# Shaping an antibody to the ribonuclease P protein

How does an antibody grip a surface where acids, bases and greasy side chains lie side by side? The ribonuclease P protein component of Pseudarthrobacter chlorophenolicus poses this problem at a largely helical site. Covering its hydrophobic groups can also strip water from nearby charges, which then need new partners.

Target sequence: MLATRNRLRTSADFSTTVRSGVRNGRRNVVLYTAAIAAGEPSRIGFIVSKSVGNAVVRNLVKRRLREAGAASLREHGTGLAIVVRALPASASASWDQLREDYDAALESTLNRLAGRPQRAAAKGSAGTTQKGTPRA

Starting antibody Fv: VH: QVQLVQSGAEVKKPGSSVKVSCKASGGTFSNYIIHWVRQAPGQGLEYLGYIFVDDGDTNYNEKFKGRVTITADKSTSTAYMELSSLRSEDTAVYYCARFGLYLKRLARAYWGQGTMVTVSS VL: DVVMTQSPLSLPVTLGQPASISCRSSQSILNILGLTLLYWFQQRPGQSPRRLIYKVSNRASGVPDRFSGSGSGTDFTLKISRVEAEDVGVYYCMQYLQNRATFGQGTKLEIK

Predicted starting complex, target first:
Amino acid sequence: MLATRNRLRTSADFSTTVRSGVRNGRRNVVLYTAAIAAGEPSRIGFIVSKSVGNAVVRNLVKRRLREAGAASLREHGTGLAIVVRALPASASASWDQLREDYDAALESTLNRLAGRPQRAAAKGSAGTTQKGTPRA
Amino acid sequence: QVQLVQSGAEVKKPGSSVKVSCKASGGTFSNYIIHWVRQAPGQGLEYLGYIFVDDGDTNYNEKFKGRVTITADKSTSTAYMELSSLRSEDTAVYYCARFGLYLKRLARAYWGQGTMVTVSS
Amino acid sequence: DVVMTQSPLSLPVTLGQPASISCRSSQSILNILGLTLLYWFQQRPGQSPRRLIYKVSNRASGVPDRFSGSGSGTDFTLKISRVEAEDVGVYYCMQYLQNRATFGQGTKLEIK
């Protein structure tokens, strides 16, 4: 279960992470990952819209993504803000498929962040230029 | 186990182009970052650029921008590096490599065997 | 671009003795994640390069523990606690910032 301290809470934090984060999409999910202060606990937020399904389906998908997020914090417990958007395919995905897509997307966003200098982080701690544009 | 096998040696004339292939096996090719590095005879290593195979995102060393093109073909698990307007100073061994940037499970780097490209008149 | 400067460029060492190679960056190479992506590669004669160290001080899989990396800021060091015959080759530091890797000039390690 994802601890309260590891949850993105405000619409401002979601918006900042999506606008400034590095985006990577897979069949079942899209991730946006931004850097935050290295000592701060990582925080993860989830977007599961009605396009995924009814309330029962959405709750199942959200619970599964929270579990994937909690598991990923073993290696990434600090310094990240992550937004996880479920895509419609996630409604019928197995747990293993969802977890694989989450992990692959997270790794891709981290590899893209890793090349960015800390000085650019002062302009935006989320440190990126992309919002809704093709990844660089 | 990841393996990278490159195309064979090439001899080229100044002003022409060369395209070196790098076929990957093992692992999931679409998740790779493929790096290209060259080494002139008796000289050190020089970075050319990379490709993220998942979406084709590339970045090139400014020295080679306009002359280098890096591509990948997911269906054949093969990356390519093309260098145009060749000069004698482009004579080098060209390597492809796969390595992650910081994650422990990607700490091991895999290099192709190298492709000698000789540019002479 | 970040310039990586190694010293020495030639390093003759007696078998069993320690060796130390310095690498200096022209500017900070700290990334947005608070990490320093500084690598050490070994190239034995006639072979492709091999990664020894990633993130300043972490040994890659299969690398003997006689190899160690250290440093911070702009100054980095690769140490070999006791040089063995198979350690002959050229050693390169590399940084990866601004999505552009740059290598040091290389240090040729030879047995005296």

All structures and outcomes here are computed rather than measured, so read every effect on binding as a prediction. A script chooses the changes, and each mutant is built from and compared with the best design so far. Numbering runs sequentially along each chain, without an antibody numbering scheme.

## Heavy-chain L101D and light-chain I32W

Q: What do an acid in CDR-H3 and a bulky ring in CDR-L1 do?

A: They are predicted to destabilize the complex severely. Heavy-chain Leu101 originally rests on target Asn111 and Ala114, and light-chain Ile32 on target Ala35, Leu113 and Arg116. Buried charge or crowding could be responsible, but the mutant has no reliable pose to inspect.

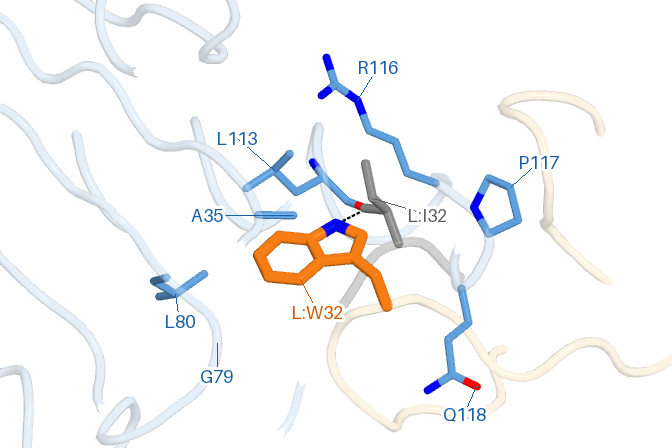
Light-chain I32W near target Ala35, Leu113 and Arg116, with the old side chain gray, the new orange and the target's residues blue. In every panel, a dashed line is a polar contact in that particular model; the text goes by what most predictions agree on, which may be fewer bonds.

## Heavy-chain D55Y, light-chain L97T and Q98L

Q: How does an aromatic CDR-H2 change fare alongside a revised CDR-L3?

A: The mutant ranks lower. Heavy-chain position 55 trades its salt bridge to target Arg112 for packing and a hydrogen bond to the target Gly25 backbone. CDR-L3 loosens its hold on target Gly115 and Pro117 as the pose shifts, so either loop could be responsible.

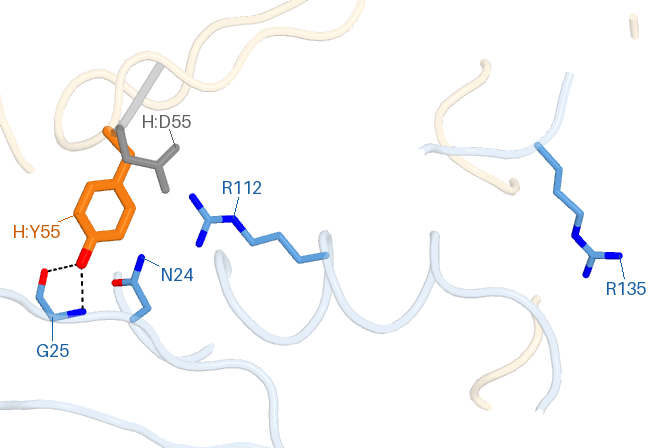
Heavy-chain D55Y beside target Asn24, Gly25 and Arg112.

## Heavy-chain N31K, R105H and L106K, light-chain Y96L

Q: What if positive charges move around and CDR-L3 loses a ring?

A: The set is predicted to be neutral. Heavy-chain Lys31 takes over the salt bridge to target Glu107 from heavy-chain Arg105, perhaps an even exchange. Light-chain position 96 leaves target Gly115, and heavy-chain Lys106 finds no partner. The starting design stays.

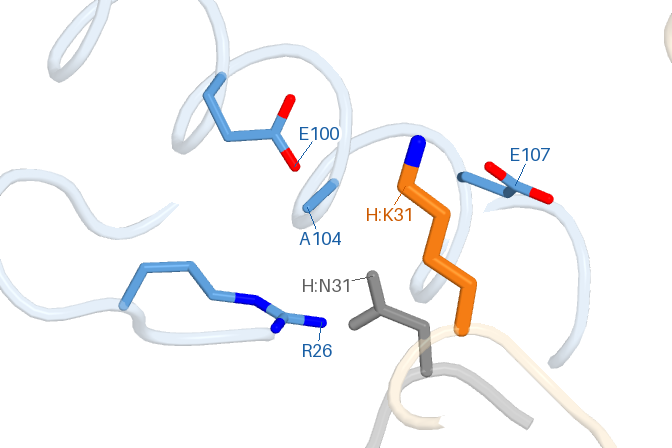
Heavy-chain N31K with target Ala104 and Glu107.

## Light-chain Y96D and L97W

Q: What comes of placing aspartate and tryptophan together in CDR-L3?

A: This pair ranks higher and becomes the best design so far. The old side chains lie against target Gly115 and Pro117, yet neither new one keeps a steady contact, so local contacts do not explain the gain.

The pose shifts, however. Heavy-chain Thr28, Ser30 and Asn31 now hydrogen-bond to target Glu100, Arg26 and Asp101, respectively. This CDR-H1 foothold may outweigh lost packing on target Asn111 and Arg112.

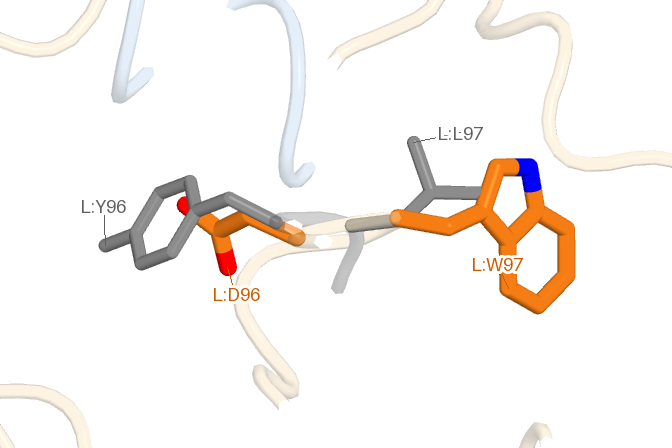
Light-chain Y96D and L97W, with the old binder laid onto the new pose and no target residue close enough to draw.

## Heavy-chain F52I and Y102F

Q: What happens when CDR-H2 loses a ring and CDR-H3 a hydroxyl?

A: The ranking hardly moves, and neither change is kept. Heavy-chain Ile52 retains target Ser108 but loses Asn111. Heavy-chain Phe102 preserves tyrosine's contacts, whose hydrogen bonds use the backbone, and also reaches target Ala114.

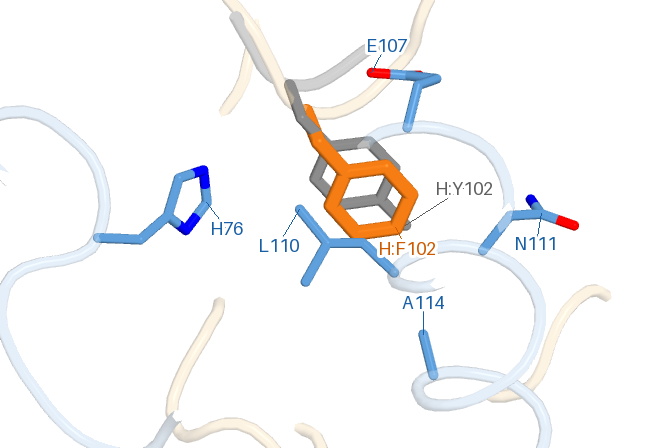
Heavy-chain Y102F among target His76, Leu110 and Ala114.

## Heavy-chain D55L, D57W and Y102F, light-chain Y54K

Q: Suppose that hydroxyl goes while two CDR-H2 acids turn hydrophobic and the framework gains a lysine?

A: The mutant is far less likely to bind, by the model. The changes remove the acids paired with target Arg112 and the light-chain tyrosine bonded to target Glu75. Those losses are plausible causes, though no dependable pose emerges.

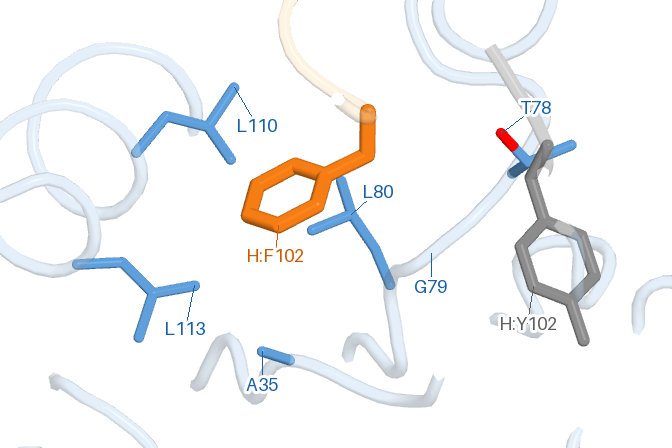
Heavy-chain Y102F, with the old binder laid onto the new pose, near target Leu80, Leu110 and Leu113.

## Heavy-chain T28K, N31M and Y102Q, light-chain L33I

Q: How do longer CDR-H1 residues combine with a CDR-H3 amide and a rebranched CDR-L1 side chain?

A: They are predicted to be strongly deleterious. Heavy-chain positions 28 and 31 lose their hydrogen bonds to target Arg26, Glu100 and Asp101. Heavy-chain Gln102 bonds to target Asn111, and light-chain Ile33 moves toward target Ala35 and Leu80, apparently without compensating.

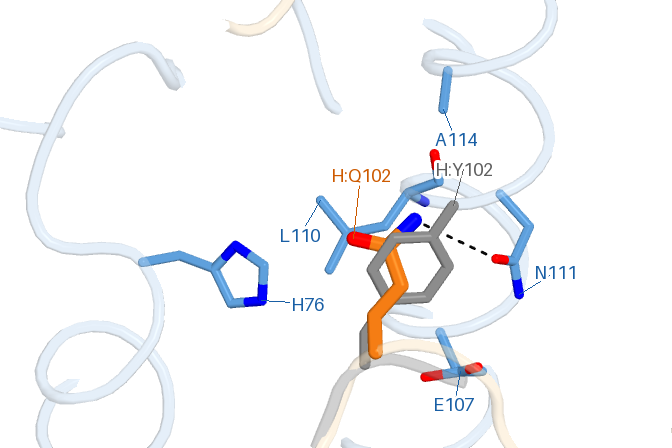
Heavy-chain Y102Q beside target Glu107, Leu110 and Asn111.

## Heavy-chain N31S and K104A

Q: What does trimming side chains in CDR-H1 and CDR-H3 do?

A: The result ranks worse. Heavy-chain Ala104 keeps the backbone hydrogen bond to target Glu75, but heavy-chain Ser31 loses asparagine's bonds to target Arg26 and Asp101. Serine's shorter reach may matter, as may the missing lysine charge.

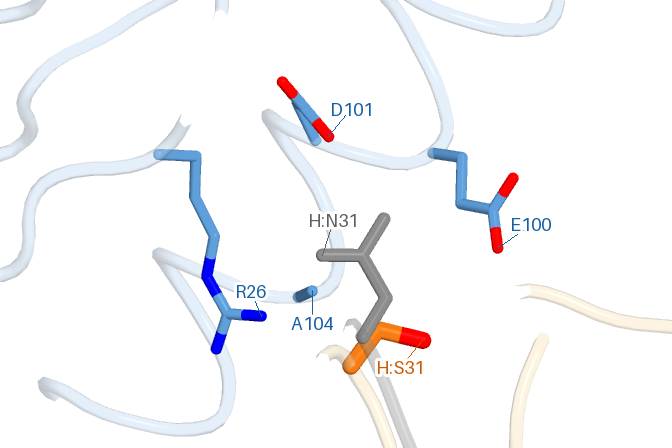
Heavy-chain N31S near target Arg26, Glu100 and Asp101.

## Heavy-chain S30A and I33F

Q: What if CDR-H1 drops a hydroxyl and adds a ring?

A: Together they are predicted to destabilize the complex. Heavy-chain Ala30 retains its backbone bond to target Arg26. Where isoleucine only grazes the helix, heavy-chain Phe33 covers target Glu107, Ser108 and Asn111. However, CDR-H2's salt bridges to target Arg112 disappear, possibly costing more than the packing earns.

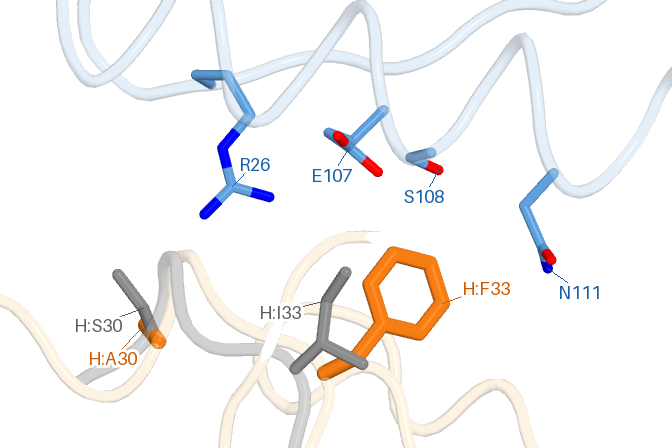
Heavy-chain I33F and S30A with target Arg26, Glu107 and Asn111.

## Heavy-chain F52S, L101K and L103Q

Q: How do polar replacements fare in CDR-H2 and CDR-H3?

A: They rank about level and are not retained. Heavy-chain Ser52 gives up packing on target Ser108 and Asn111. Heavy-chain Lys101 and Gln103 add side-chain hydrogen bonds to target Asn111 and Glu107, which may balance the loss.

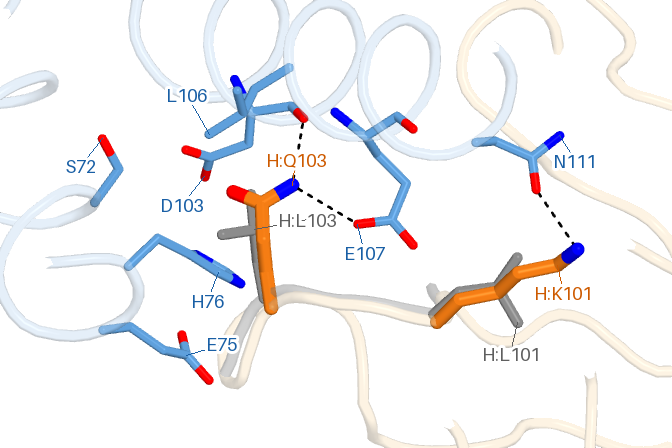
Heavy-chain L103Q and L101K near target Asp103, Glu107 and Asn111.

## Heavy-chain N31E and light-chain L33V

Q: What follows from an acid in CDR-H1 and a smaller residue in CDR-L1?

A: Binding becomes much less likely, by the model. Heavy-chain Glu31 replaces a neutral hydrogen-bonding group with negative charge beside target Glu100 and Asp101, suggesting repulsion. Light-chain Val33 also exchanges target Ala114 for Leu80, so the blame cannot be isolated.

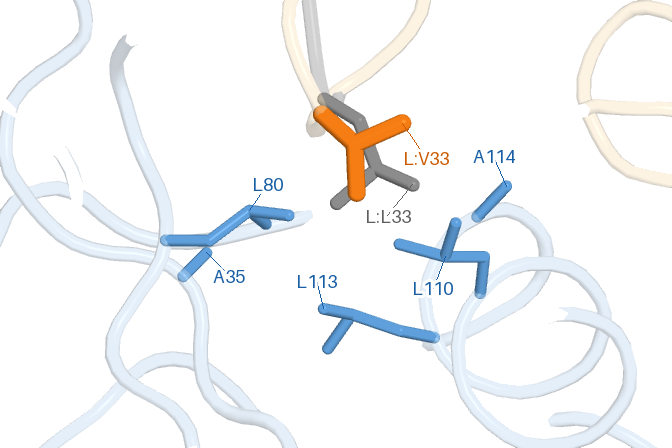
Light-chain L33V among target Leu80, Leu110 and Leu113.

## Heavy-chain N31R and Y102F, light-chain I32T and N99V

Q: What about arginine in CDR-H1, with polarity altered in CDR-H3, CDR-L1 and CDR-L3?

A: This combination ranks far lower. Heavy-chain Arg31 forms a salt bridge with target Glu100 but abandons target Arg26 and Asp101. Light-chain Val99 loses the hydrogen bonds to target Asn111. These losses may outweigh light-chain Thr32's new bond to the target Leu113 backbone, while heavy-chain Phe102 keeps the old contacts.

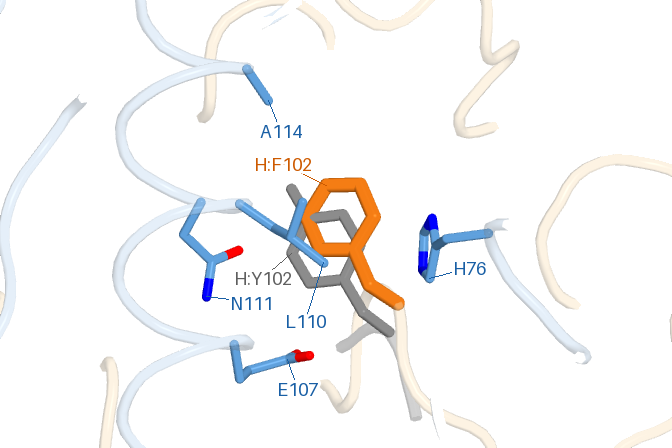
Heavy-chain Y102F with target His76, Glu107 and Asn111.

## Heavy-chain N31S, Y102F and R108K

Q: Where do conservative changes in CDR-H1 and CDR-H3 lead?

A: Their predicted effect is neutral, and they are dropped. Heavy-chain Ser31 bonds to target Glu100 in place of Arg26 and Asp101, heavy-chain Phe102 adds target Ala114, and heavy-chain position 108 still lacks a steady partner. Asparagine at heavy-chain position 31 thus seems replaceable in some settings.

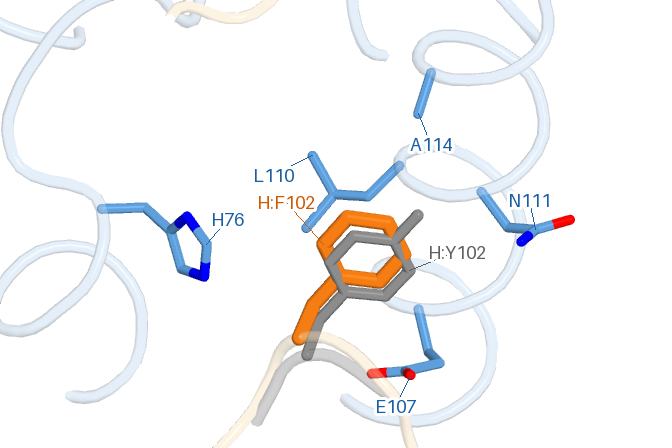
Heavy-chain Y102F near target Leu110, Asn111 and Ala114.

## Heavy-chain L101F, Y102F and L106M

Q: What does reshaping CDR-H3's hydrophobic face do?

A: It is predicted to be slightly beneficial, and this mutant becomes the best design so far. Heavy-chain Phe101 adds packing on target Asn111 while keeping its backbone bond to target Glu107. Heavy-chain Phe102 lets go of target His76, and heavy-chain Met106 meets target Asp103 and Glu107 as leucine does. The added packing may help, but no change is tested alone.

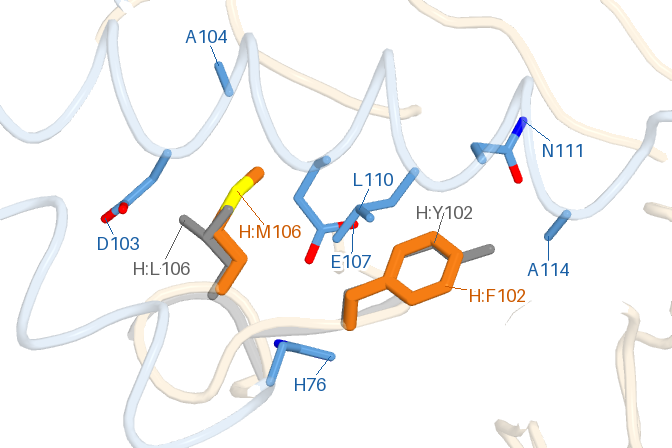
Heavy-chain Y102F and L106M along target Asp103, Glu107 and Leu110.

## Heavy-chain T28Y, S30Q and L103H

Q: How do larger CDR-H1 residues and a CDR-H3 histidine perform?

A: They are predicted to be deleterious. Heavy-chain Tyr28 hydrogen-bonds to target Asp96 instead of Glu100, while heavy-chain Gln30 keeps its backbone bond. Heavy-chain His103 gains target His76 but loses the backbone bond to target Glu107, perhaps unseating the loop.

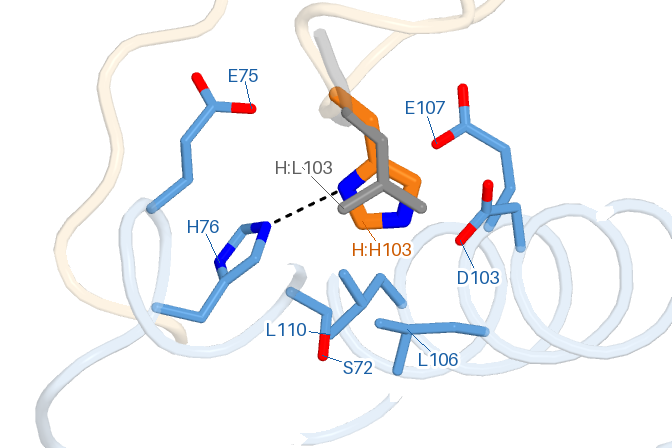
Heavy-chain L103H beside target His76, Leu106 and Glu107.

## Heavy-chain F52D, D54S and F99L, light-chain Q98N

Q: What if a CDR-H2 acid relocates and a residue shrinks in each CDR3?

A: The mutant ranks slightly better and takes over as the best design so far. In a shifted pose, heavy-chain Asp52 replaces ring packing with a hydrogen bond to target Ser108, and heavy-chain Ser54 adds bonds to target Asn24 and Arg26. Light-chain Asn98 settles against target Pro117, while heavy-chain position 99 remains without steady contact. Better polar matching could explain the small gain.

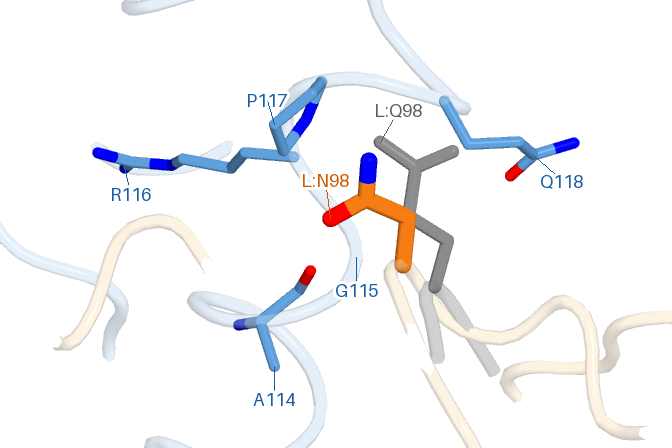
Light-chain Q98N near target Gly115, Pro117 and Gln118.

## Heavy-chain T28H, N31E and D52S

Q: What happens when CDR-H1 gains histidine and an acid while CDR-H2 loses one acid?

A: The changes are predicted to destabilize the complex greatly. Heavy-chain His28 preserves the bond to target Glu100, but heavy-chain Ser52 loses the one to target Ser108. Heavy-chain Glu31 again forfeits hydrogen bonds and sits beside target Glu100 and Asp101, strengthening the case for repulsion.

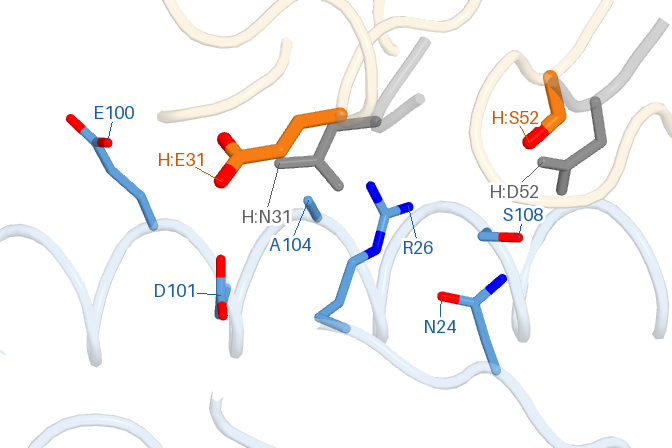
Heavy-chain N31E and D52S with target Glu100, Asp101 and Ser108.

## Heavy-chain S30E and F102Q

Q: How does a CDR-H1 acid fare with an amide replacing a CDR-H3 ring?

A: By the model, this mutant is less likely to bind. Heavy-chain Glu30 loses the backbone bond to target Arg26. Heavy-chain Gln102 keeps its backbone bonds but no longer reaches target Ala114. Either loss could contribute.

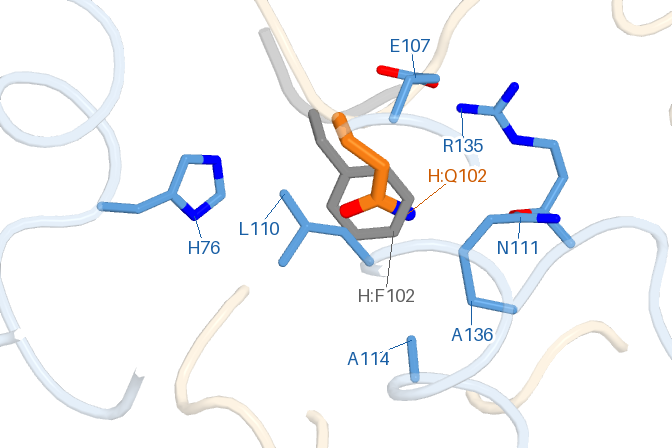
Heavy-chain F102Q among target Glu107, Leu110 and Ala114.

## Heavy-chain N31S, S54Y, K104A and M106L

Q: What comes of a CDR-H2 ring with shorter side chains in the other heavy-chain loops?

A: The set ranks worse. Heavy-chain Ser31 loses asparagine's hydrogen bonds, and heavy-chain Tyr54 leaves target Arg26 for Arg23 and Gly25. Both changed CDR-H3 positions keep their contacts, but the pose shifts and heavy-chain Asp57 parts from target Arg112. The disrupted polar network is a plausible cause.

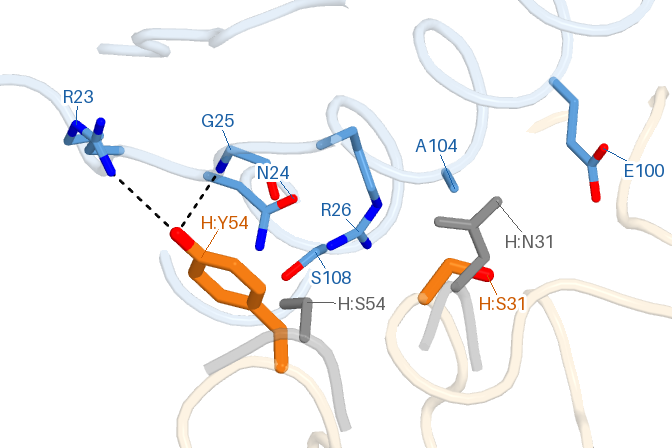
Heavy-chain S54Y and N31S near target Arg23, Arg26 and Glu100.

## The resulting design

The overall best carries heavy-chain F52D, D54S, F99L, L101F, Y102F and L106M with light-chain Y96D, L97W and Q98N. It ranks far higher than the start, and its interface is predicted with confidence.

Final sequences: VH: QVQLVQSGAEVKKPGSSVKVSCKASGGTFSNYIIHWVRQAPGQGLEYLGYIDVSDGDTNYNEKFKGRVTITADKSTSTAYMELSSLRSEDTAVYYCARLGFFLKRMARAYWGQGTMVTVSS VL: DVVMTQSPLSLPVTLGQPASISCRSSQSILNILGLTLLYWFQQRPGQSPRRLIYKVSNRASGVPDRFSGSGSGTDFTLKISRVEAEDVGVYYCMQDWNNRATFGQGTKLEIK

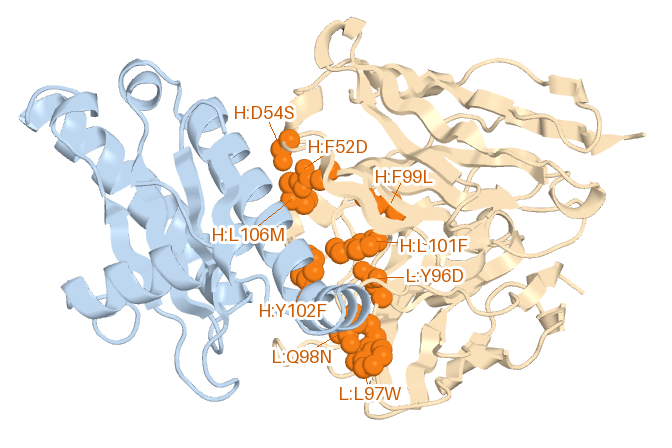
The whole final complex, with the target pale blue, the binder pale orange and side chains that differ from the start as orange spheres.

## What this target wants

The predictions favor a hydrophobic CDR-H3 flanked by well-matched polar groups, though changes always come in sets and individual preferences remain inferences. Heavy-chain Phe101, Phe102 and Leu103 offer their backbones to target Glu107, while the latter two and heavy-chain Met106 cover the helix. An aromatic residue appears to suit heavy-chain position 102, whereas positions 101 and 103 can tolerate polar replacements.

In CDR-H1, the models prefer compact, neutral hydrogen bonders, heavy-chain Thr28 and Asn31, facing target Arg26, Glu100 and Asp101. In CDR-H2, they favor small polar residues at heavy-chain positions 52 and 54, and acids at 55 and 57 for target Arg112. Light-chain Leu33 supplies hydrophobic contact with target Leu113 and Ala114, and light-chain Asn99 bonds to the target Asn111 backbone. Light-chain Asp96 and Trp97 are favored as a pair, possibly through their effect on the pose.

The predictions argue against glutamate at heavy-chain position 31, glutamine at heavy-chain position 102, and extra bulk that comes at the expense of the salt bridges to target Arg112.